Student: An asparagine on a helix near the target's N-terminus offers its amide for hydrogen bonding at this site. The target is a bacterial protein-L-isoaspartate O-methyltransferase: MIDFVTLRRNMVNGQIRTNGVSDPAVIAALSELPRELFVPEPRRALAYLDDDIAVGGDGEPRFLLEPMILALIVQAAGLKPSDRVLDIGCTTGYSTAVLARLAGSVVGLESDGALAETARDALQRVGVANAAVVNGPLTAGWPQDGPYDAIFFEGAVEQVPPSLLGQLSDEGRLVAVINNSGAGRVTLFRSVGGTVSSLALFNAAVPLLPGFAKPKGFVF

The starting design is a 66-residue minibinder with three helices: KYDKEQLKKLSLEELELAFKASQQNKIALRKYMEKEGFSKEEIEKFVRRFDVGDVLGKEVIEEKRK

Predicted starting complex, target first:
Amino acid sequence: MIDFVTLRRNMVNGQIRTNGVSDPAVIAALSELPRELFVPEPRRALAYLDDDIAVGGDGEPRFLLEPMILALIVQAAGLKPSDRVLDIGCTTGYSTAVLARLAGSVVGLESDGALAETARDALQRVGVANAAVVNGPLTAGWPQDGPYDAIFFEGAVEQVPPSLLGQLSDEGRLVAVINNSGAGRVTLFRSVGGTVSSLALFNAAVPLLPGFAKPKGFVF
Amino acid sequence: KYDKEQLKKLSLEELELAFKASQQNKIALRKYMEKEGFSKEEIEKFVRRFDVGDVLGKEVIEEKRK
């Protein structure tokens, strides 16, 4: 049948190491976690494709991010084993599992109840013990378990709501793909002494995450 | 992605491993898609993502072998 172990090893050697991912912990997480268990049929066999993978969504399509882009975003945050992480729009839980290998704890926030339940089941099956999936509006974050040392978005956003920046701990960072002009830009936000700064890192094409559009006036 | 400068940071051995890994996955996934009845156009679009990286990888390999 399909040899997922070989496909995964080849993903790491051919896609990940070749695109500026050098953090051994990130490489280990991607080498060890069975991404195929987070991809529902009929697309499971395509889990190691160098592309975003559709995983469902009630009304709006939802995706696991391209493995190389996910790896770069995670690497950019500089996670420490003591970090508390919020993973916004976690879908089926693959990104949450990756983050859980690198951080002390992870809250995966998912607004789609069926996806949230899928994520819980997948995380339990893989044996991830330091993550919890919560169901709620993505734009609200999850202040109940905050503040967070790192916040991630599993899709592009037109803007980051200030309330999510307010959920960062001191020295906390948030990594988002900002897309308000048709081109996505991975941007690192840092909170130091209550002041938030940002730095654009590199361009990436990432599907939009529903709910994060800028308010727009209708103009003729 | 497919950045020649990133590829140049890899050793020749690492680049040859990466090229082999890309080829193996391309072949396996093409075979799966053919078995499942995907159109030739869909398969070629899918495979092209591997081919761009493979061309750049070969160029860097040839430069390092000189």

How do the two meet?

Tutor: The structures and binding outcomes we discuss all come from a prediction model, not from measurement. The binder's helix 2 lies against that asparagine, target N10, and reaches target I2, L7, A45 and L46. Helix 3 covers target L46 and L49, while the binder's N-terminus sits by target N19, D50 and E66.

Student: What does the first round, A28I in helix 2, do?

Tutor: It comes out ahead in the prediction. Alanine only grazes target L7, whereas isoleucine rests against both T6 and L7. The larger hydrophobic side chain probably fills space that alanine leaves empty. Although salt bridges from binder K1 to target D50 and binder R49 to target E66 disappear, this becomes the working design.

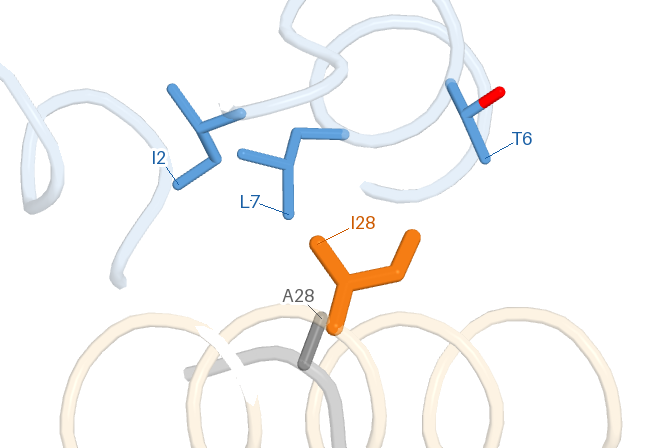
A28I beside target I2, T6 and L7, with the old side chain gray, the new one orange and target residues blue. The close-ups each come from a single predicted structure, whose polar contacts are dashed; the text counts only contacts that most of the models share.

Student: And Y2L, in the N-terminal loop?

Tutor: Predicted binding is weaker. Tyrosine hydrogen-bonds to the backbone of target G14 and lies against T18 and N19; leucine merely brushes N19. It seems to lack the reach and polar tip that suit this surface, so tyrosine stays.

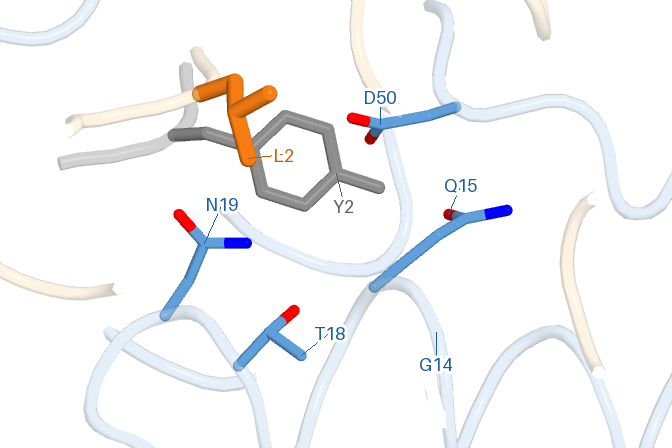
Y2L with target G14, T18 and N19.

Student: What about Y32F in helix 2?

Tutor: It scores far below the working design and is dropped. Both rings contact target I2 and A45, and elsewhere binder Q24 loses touch with target T6. The mutation removes only a hydroxyl, so that group appears important, but the contacts don't explain so large an effect.

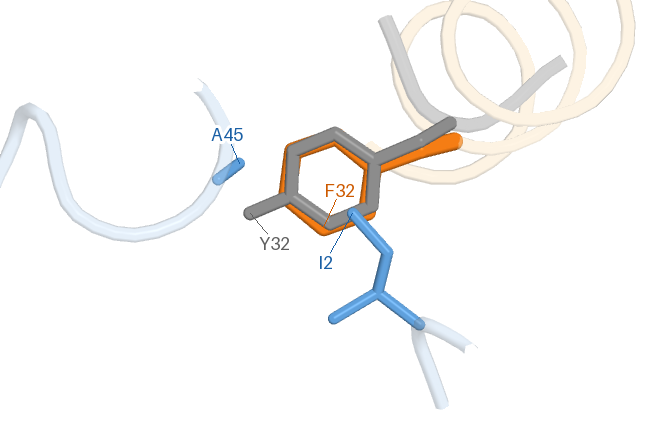
Y32F next to target I2 and A45.

Student: How does R65K, near the end of helix 3, fare?

Tutor: It is expected to hurt, so arginine remains. Neither side chain has a lasting contact with the target. Binder L29 gains one with target L7, which leaves the decline unexplained.

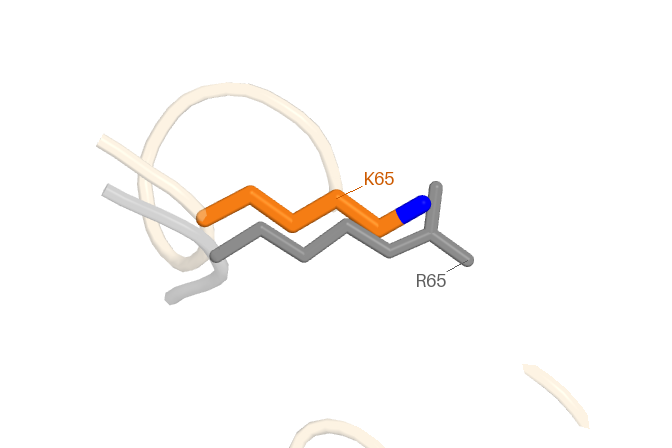
R65K, with no target residue close enough to draw.

Student: Back at position 2, what happens with Y2I?

Tutor: It comes out behind in the prediction and is set aside. Like leucine, isoleucine gives up the hydrogen bond to target G14 and the contact with T18, hardly reaching N19. Two aliphatic shapes with the same result suggest that hydrophobicity alone is insufficient here.

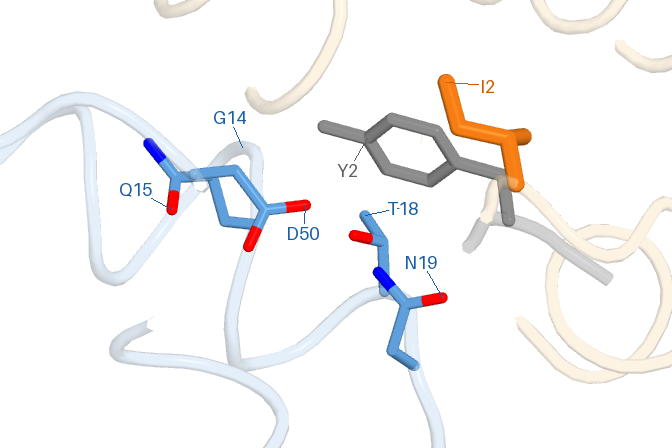
Y2I near target G14, T18 and N19.

Student: And L29Y in helix 2?

Tutor: Predicted binding is much stronger. Leucine touches target L46 and L49; tyrosine spans I2, L7 and L49 and hydrogen-bonds to the backbone of A45. Its ring plausibly joins two hydrophobic stretches of the target while its hydroxyl anchors it. Binder R49 also gains contact with target L49, though binder Q24 parts from target T6 and binder N25 from target L7. The working design is now A28I/L29Y.

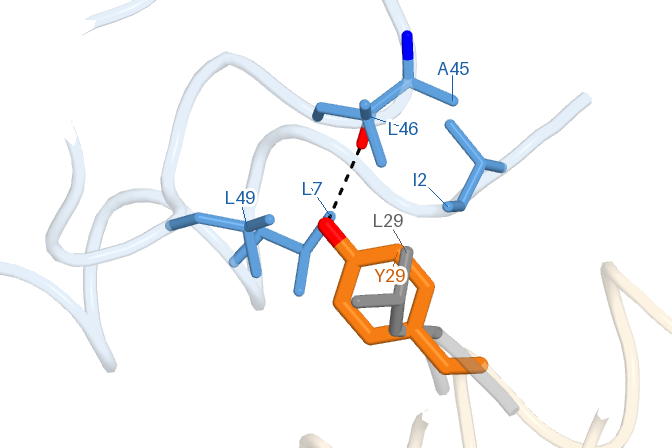
L29Y among target I2, L7, A45, L46 and L49.

Student: What does Q6M do in helix 1?

Tutor: It is predicted to be tolerated, without gain. Glutamine skims target T18, N19 and G20, while methionine settles against N19. That closer contact apparently adds little, and glutamine stays.

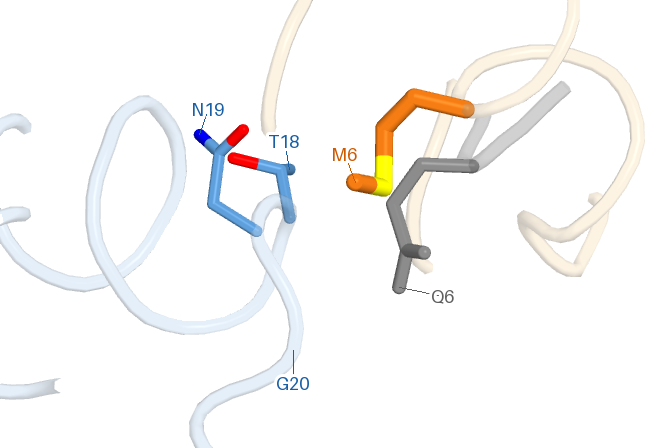
Q6M alongside target T18, N19 and G20.

Student: How about G57L in helix 3?

Tutor: It is expected to help, and it joins the working design. Neither residue steadily touches the target, and binder F50 loses contact with target L49, so the interface offers no explanation. Leucine favors helices more than glycine does, and may stabilize the binder itself.

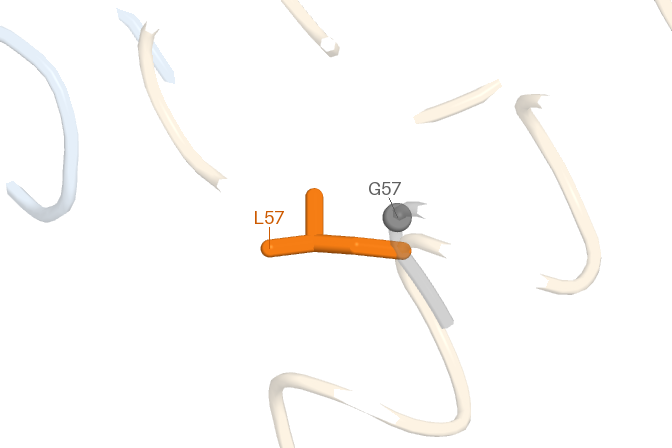
G57L, with no target residue within drawing range.

Student: What if the tyrosine at 29 becomes tryptophan, Y29W?

Tutor: The two score about level. Tryptophan keeps target I2 and L49 and lies against A45 and L46, but gives up L7 and the hydrogen bond to A45. Binder F46 also loses target L46. The broader ring may compensate for those losses; tyrosine is retained.

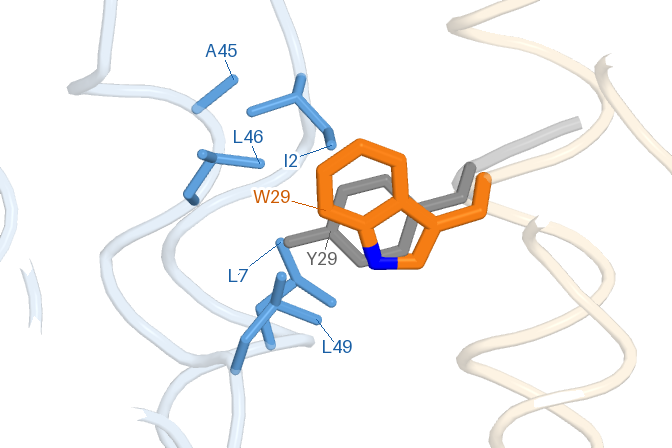
Y29W with target I2, L7, A45, L46 and L49.

Student: And V60F in helix 3?

Tutor: The prediction hardly moves, so valine stays. Neither side chain engages the target. Elsewhere, binder K1 gains packing against target D50 and binder Q6 a hydrogen bond to target G20's backbone, while binder Y2 loses packing against target G14.

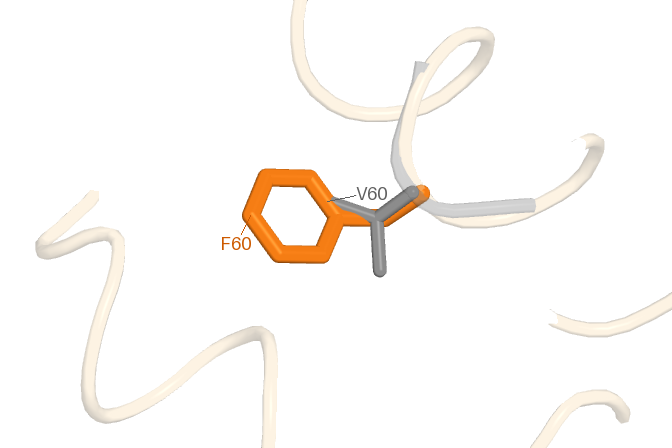
V60F, with no target residue near enough to show.

Student: What comes of K1G, at the N-terminus?

Tutor: Predicted binding is about the same. Lysine forms a salt bridge with target E66 and backbone hydrogen bonds with N19 and D50. Glycine keeps just a backbone bond to D50, suggesting the salt bridge is dispensable. The mutation isn't carried forward.

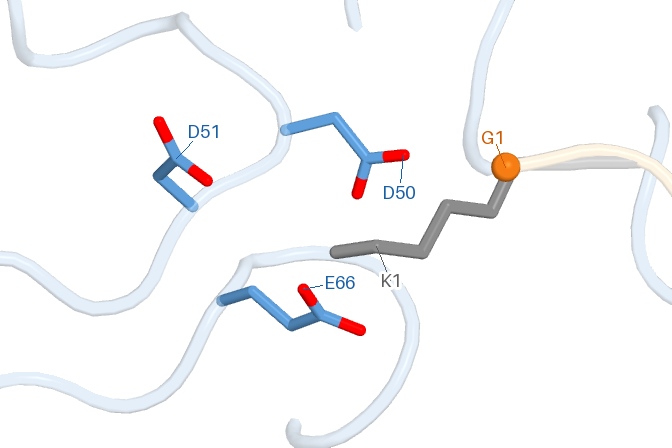
K1G near target D50, D51 and E66.

Student: How does F46M in helix 3 compare?

Tutor: It scores on a par with the working design. Phenylalanine covers target L46 and L49, while methionine reaches only L49, and binder R49 loses its own contact there. A flexible hydrophobic side chain seems adequate, but phenylalanine remains.

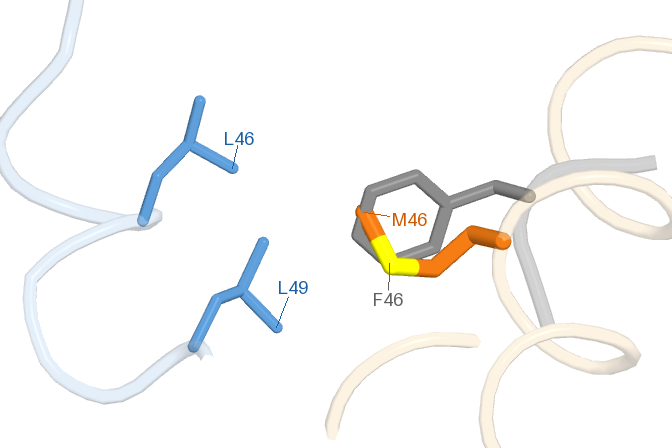
F46M beside target L46 and L49.

Student: And A21S in helix 2?

Tutor: It is predicted to be neutral. Both residues sit against target N10 and hydrogen-bond to it through their backbone. Serine adds a side-chain bond, whose benefit may be offset by the cost of taking its hydroxyl out of water. Alanine stays.

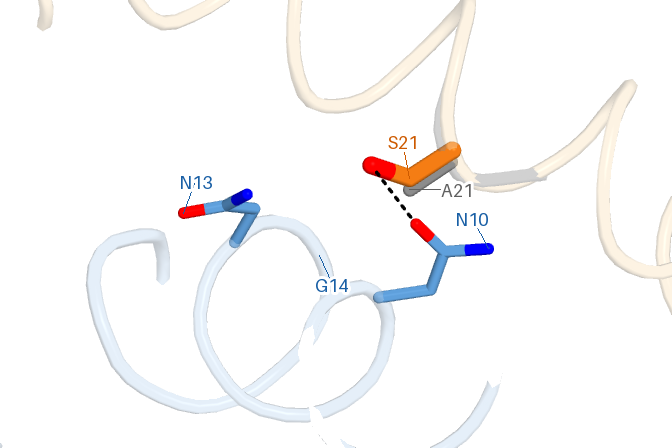
A21S with target N10, N13 and G14.

Student: What does R65K do on the current working design?

Tutor: This time it is predicted to be tolerated, though it isn't adopted. Again neither residue holds a target contact. The earlier penalty may depend on the surrounding sequence or reflect variation in the prediction.

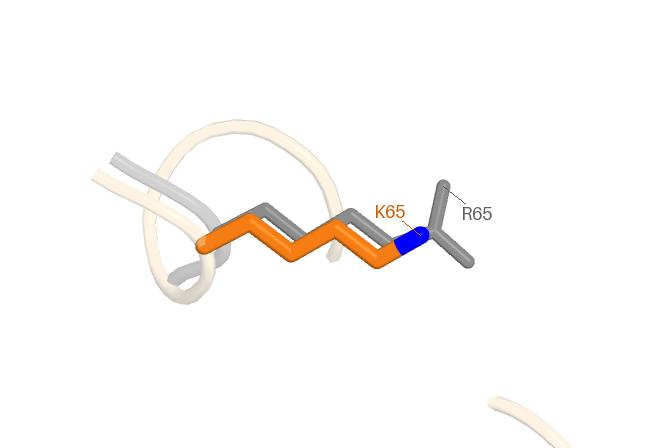
R65K, with no target residue close enough to appear.

Student: What about K1N at the N-terminus?

Tutor: It comes out even in the prediction. Like glycine, asparagine keeps a backbone hydrogen bond to target D50 and loses the links to N19 and E66. Lysine stays, although its charge again appears optional.

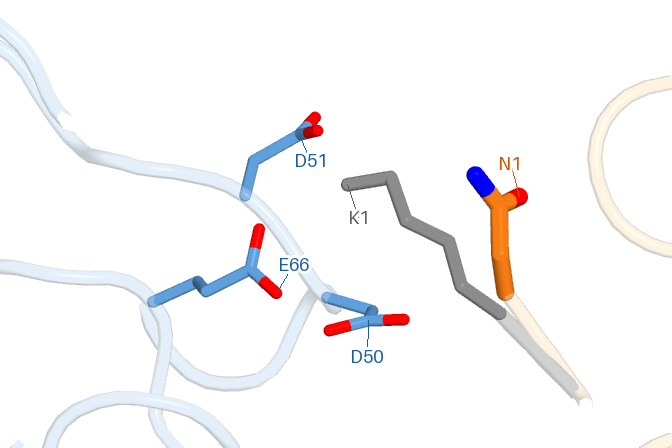
K1N alongside target D50, D51 and E66.

Student: And D51P in the binder's helix 3?

Tutor: It is predicted to be damaging and is dropped. Neither residue has a stable target contact, but binder R49 loses its salt bridge to the target's D51, while binder F50 regains target L49. Proline lacks the backbone NH that a helix uses for hydrogen bonding, so it may distort this one.

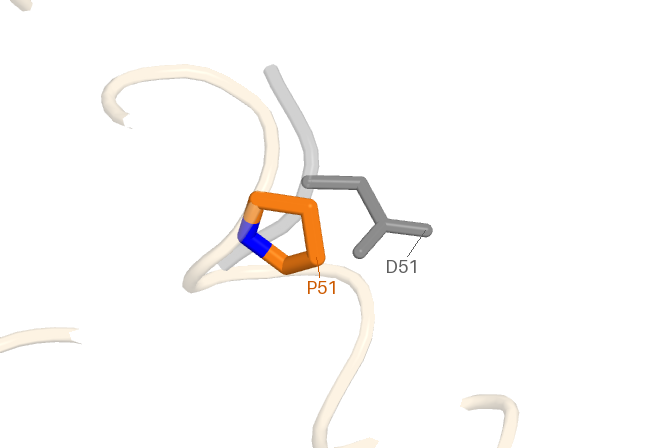
D51P in the binder, with no target residue in drawing range.

Student: How does R49M, in the same helix, turn out?

Tutor: Predicted binding is essentially unchanged, and arginine remains. It lies against target L49 and pairs with target D51, whereas methionine scarcely meets L49. This suggests that losing the salt bridge doesn't by itself explain the previous round.

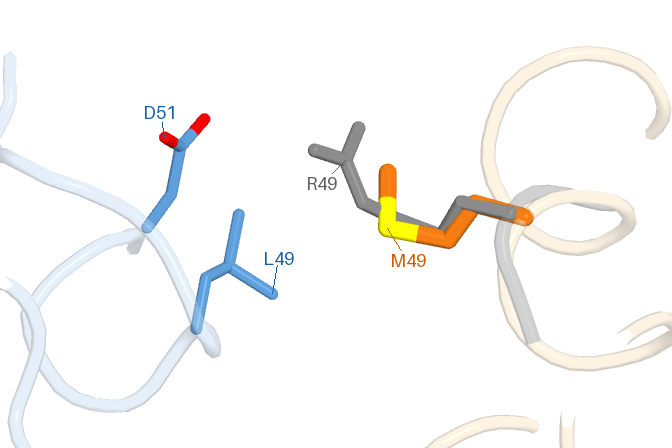
R49M next to target L49 and D51.

Student: What does A18Q do in helix 2?

Tutor: It scores below the working design. Alanine lightly touches target N13, G14 and T18; glutamine presses against G14 and hydrogen-bonds to its backbone. Meanwhile binder Y2 loses its own bond to G14, and binder K1 trades backbone bonds to target N19 and D50 for packing against D50. Glutamine may displace the N-terminal loop, so alanine stays.

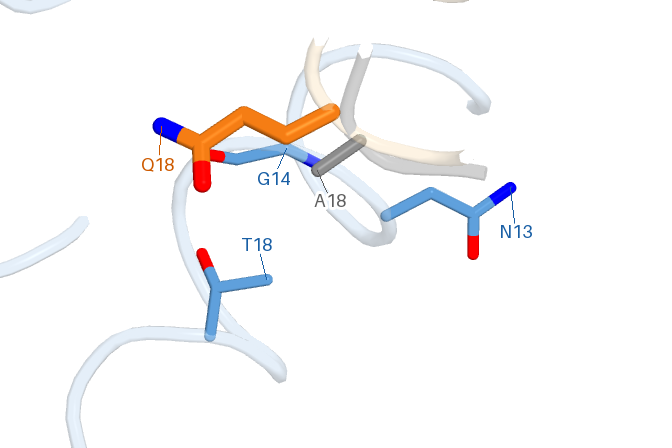
A18Q beside target N13, G14 and T18.

Student: Which design is best overall?

Tutor: A28I/L29Y/G57L, which comes out far ahead of the start in the prediction and has a confidently modelled interface: KYDKEQLKKLSLEELELAFKASQQNKIIYRKYMEKEGFSKEEIEKFVRRFDVGDVLLKEVIEEKRK

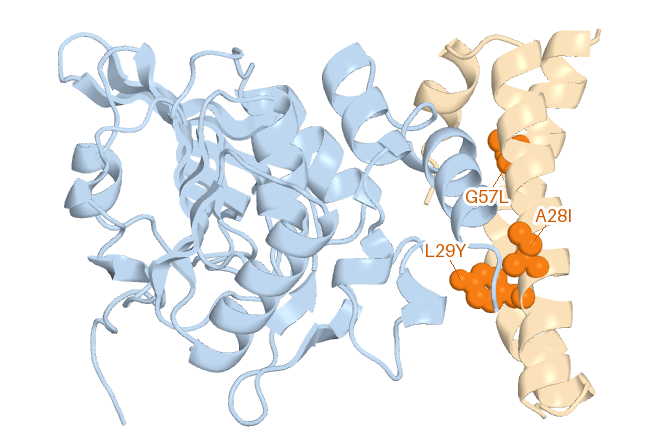
The whole final complex, with the target pale blue, the binder pale orange and the side chains changed by A28I/L29Y/G57L as orange spheres.

Student: So what does this target want from a binder?

Tutor: The predictions favor substantial hydrophobic side chains on helix 2, covering the patch around target I2, L7, A45 and L49. That means isoleucine at binder position 28, tyrosine or tryptophan at 29, and tyrosine, with its hydroxyl, at 32.

On the polar side, they favor binder Y2 reaching target G14 and T18, with a small residue at binder position 18. Binder A21, Q24 and N25 hydrogen-bond to target N10, though of these only 21 is varied, and serine serves equally there. In helix 3, position 46 accepts phenylalanine or methionine, and leucine is preferred to glycine at 57, away from the interface.

The salt bridges from binder positions 1 and 49 each appear optional. The predictions argue against leucine or isoleucine at 2, glutamine at 18, proline at 51 and, most strongly, phenylalanine at 32.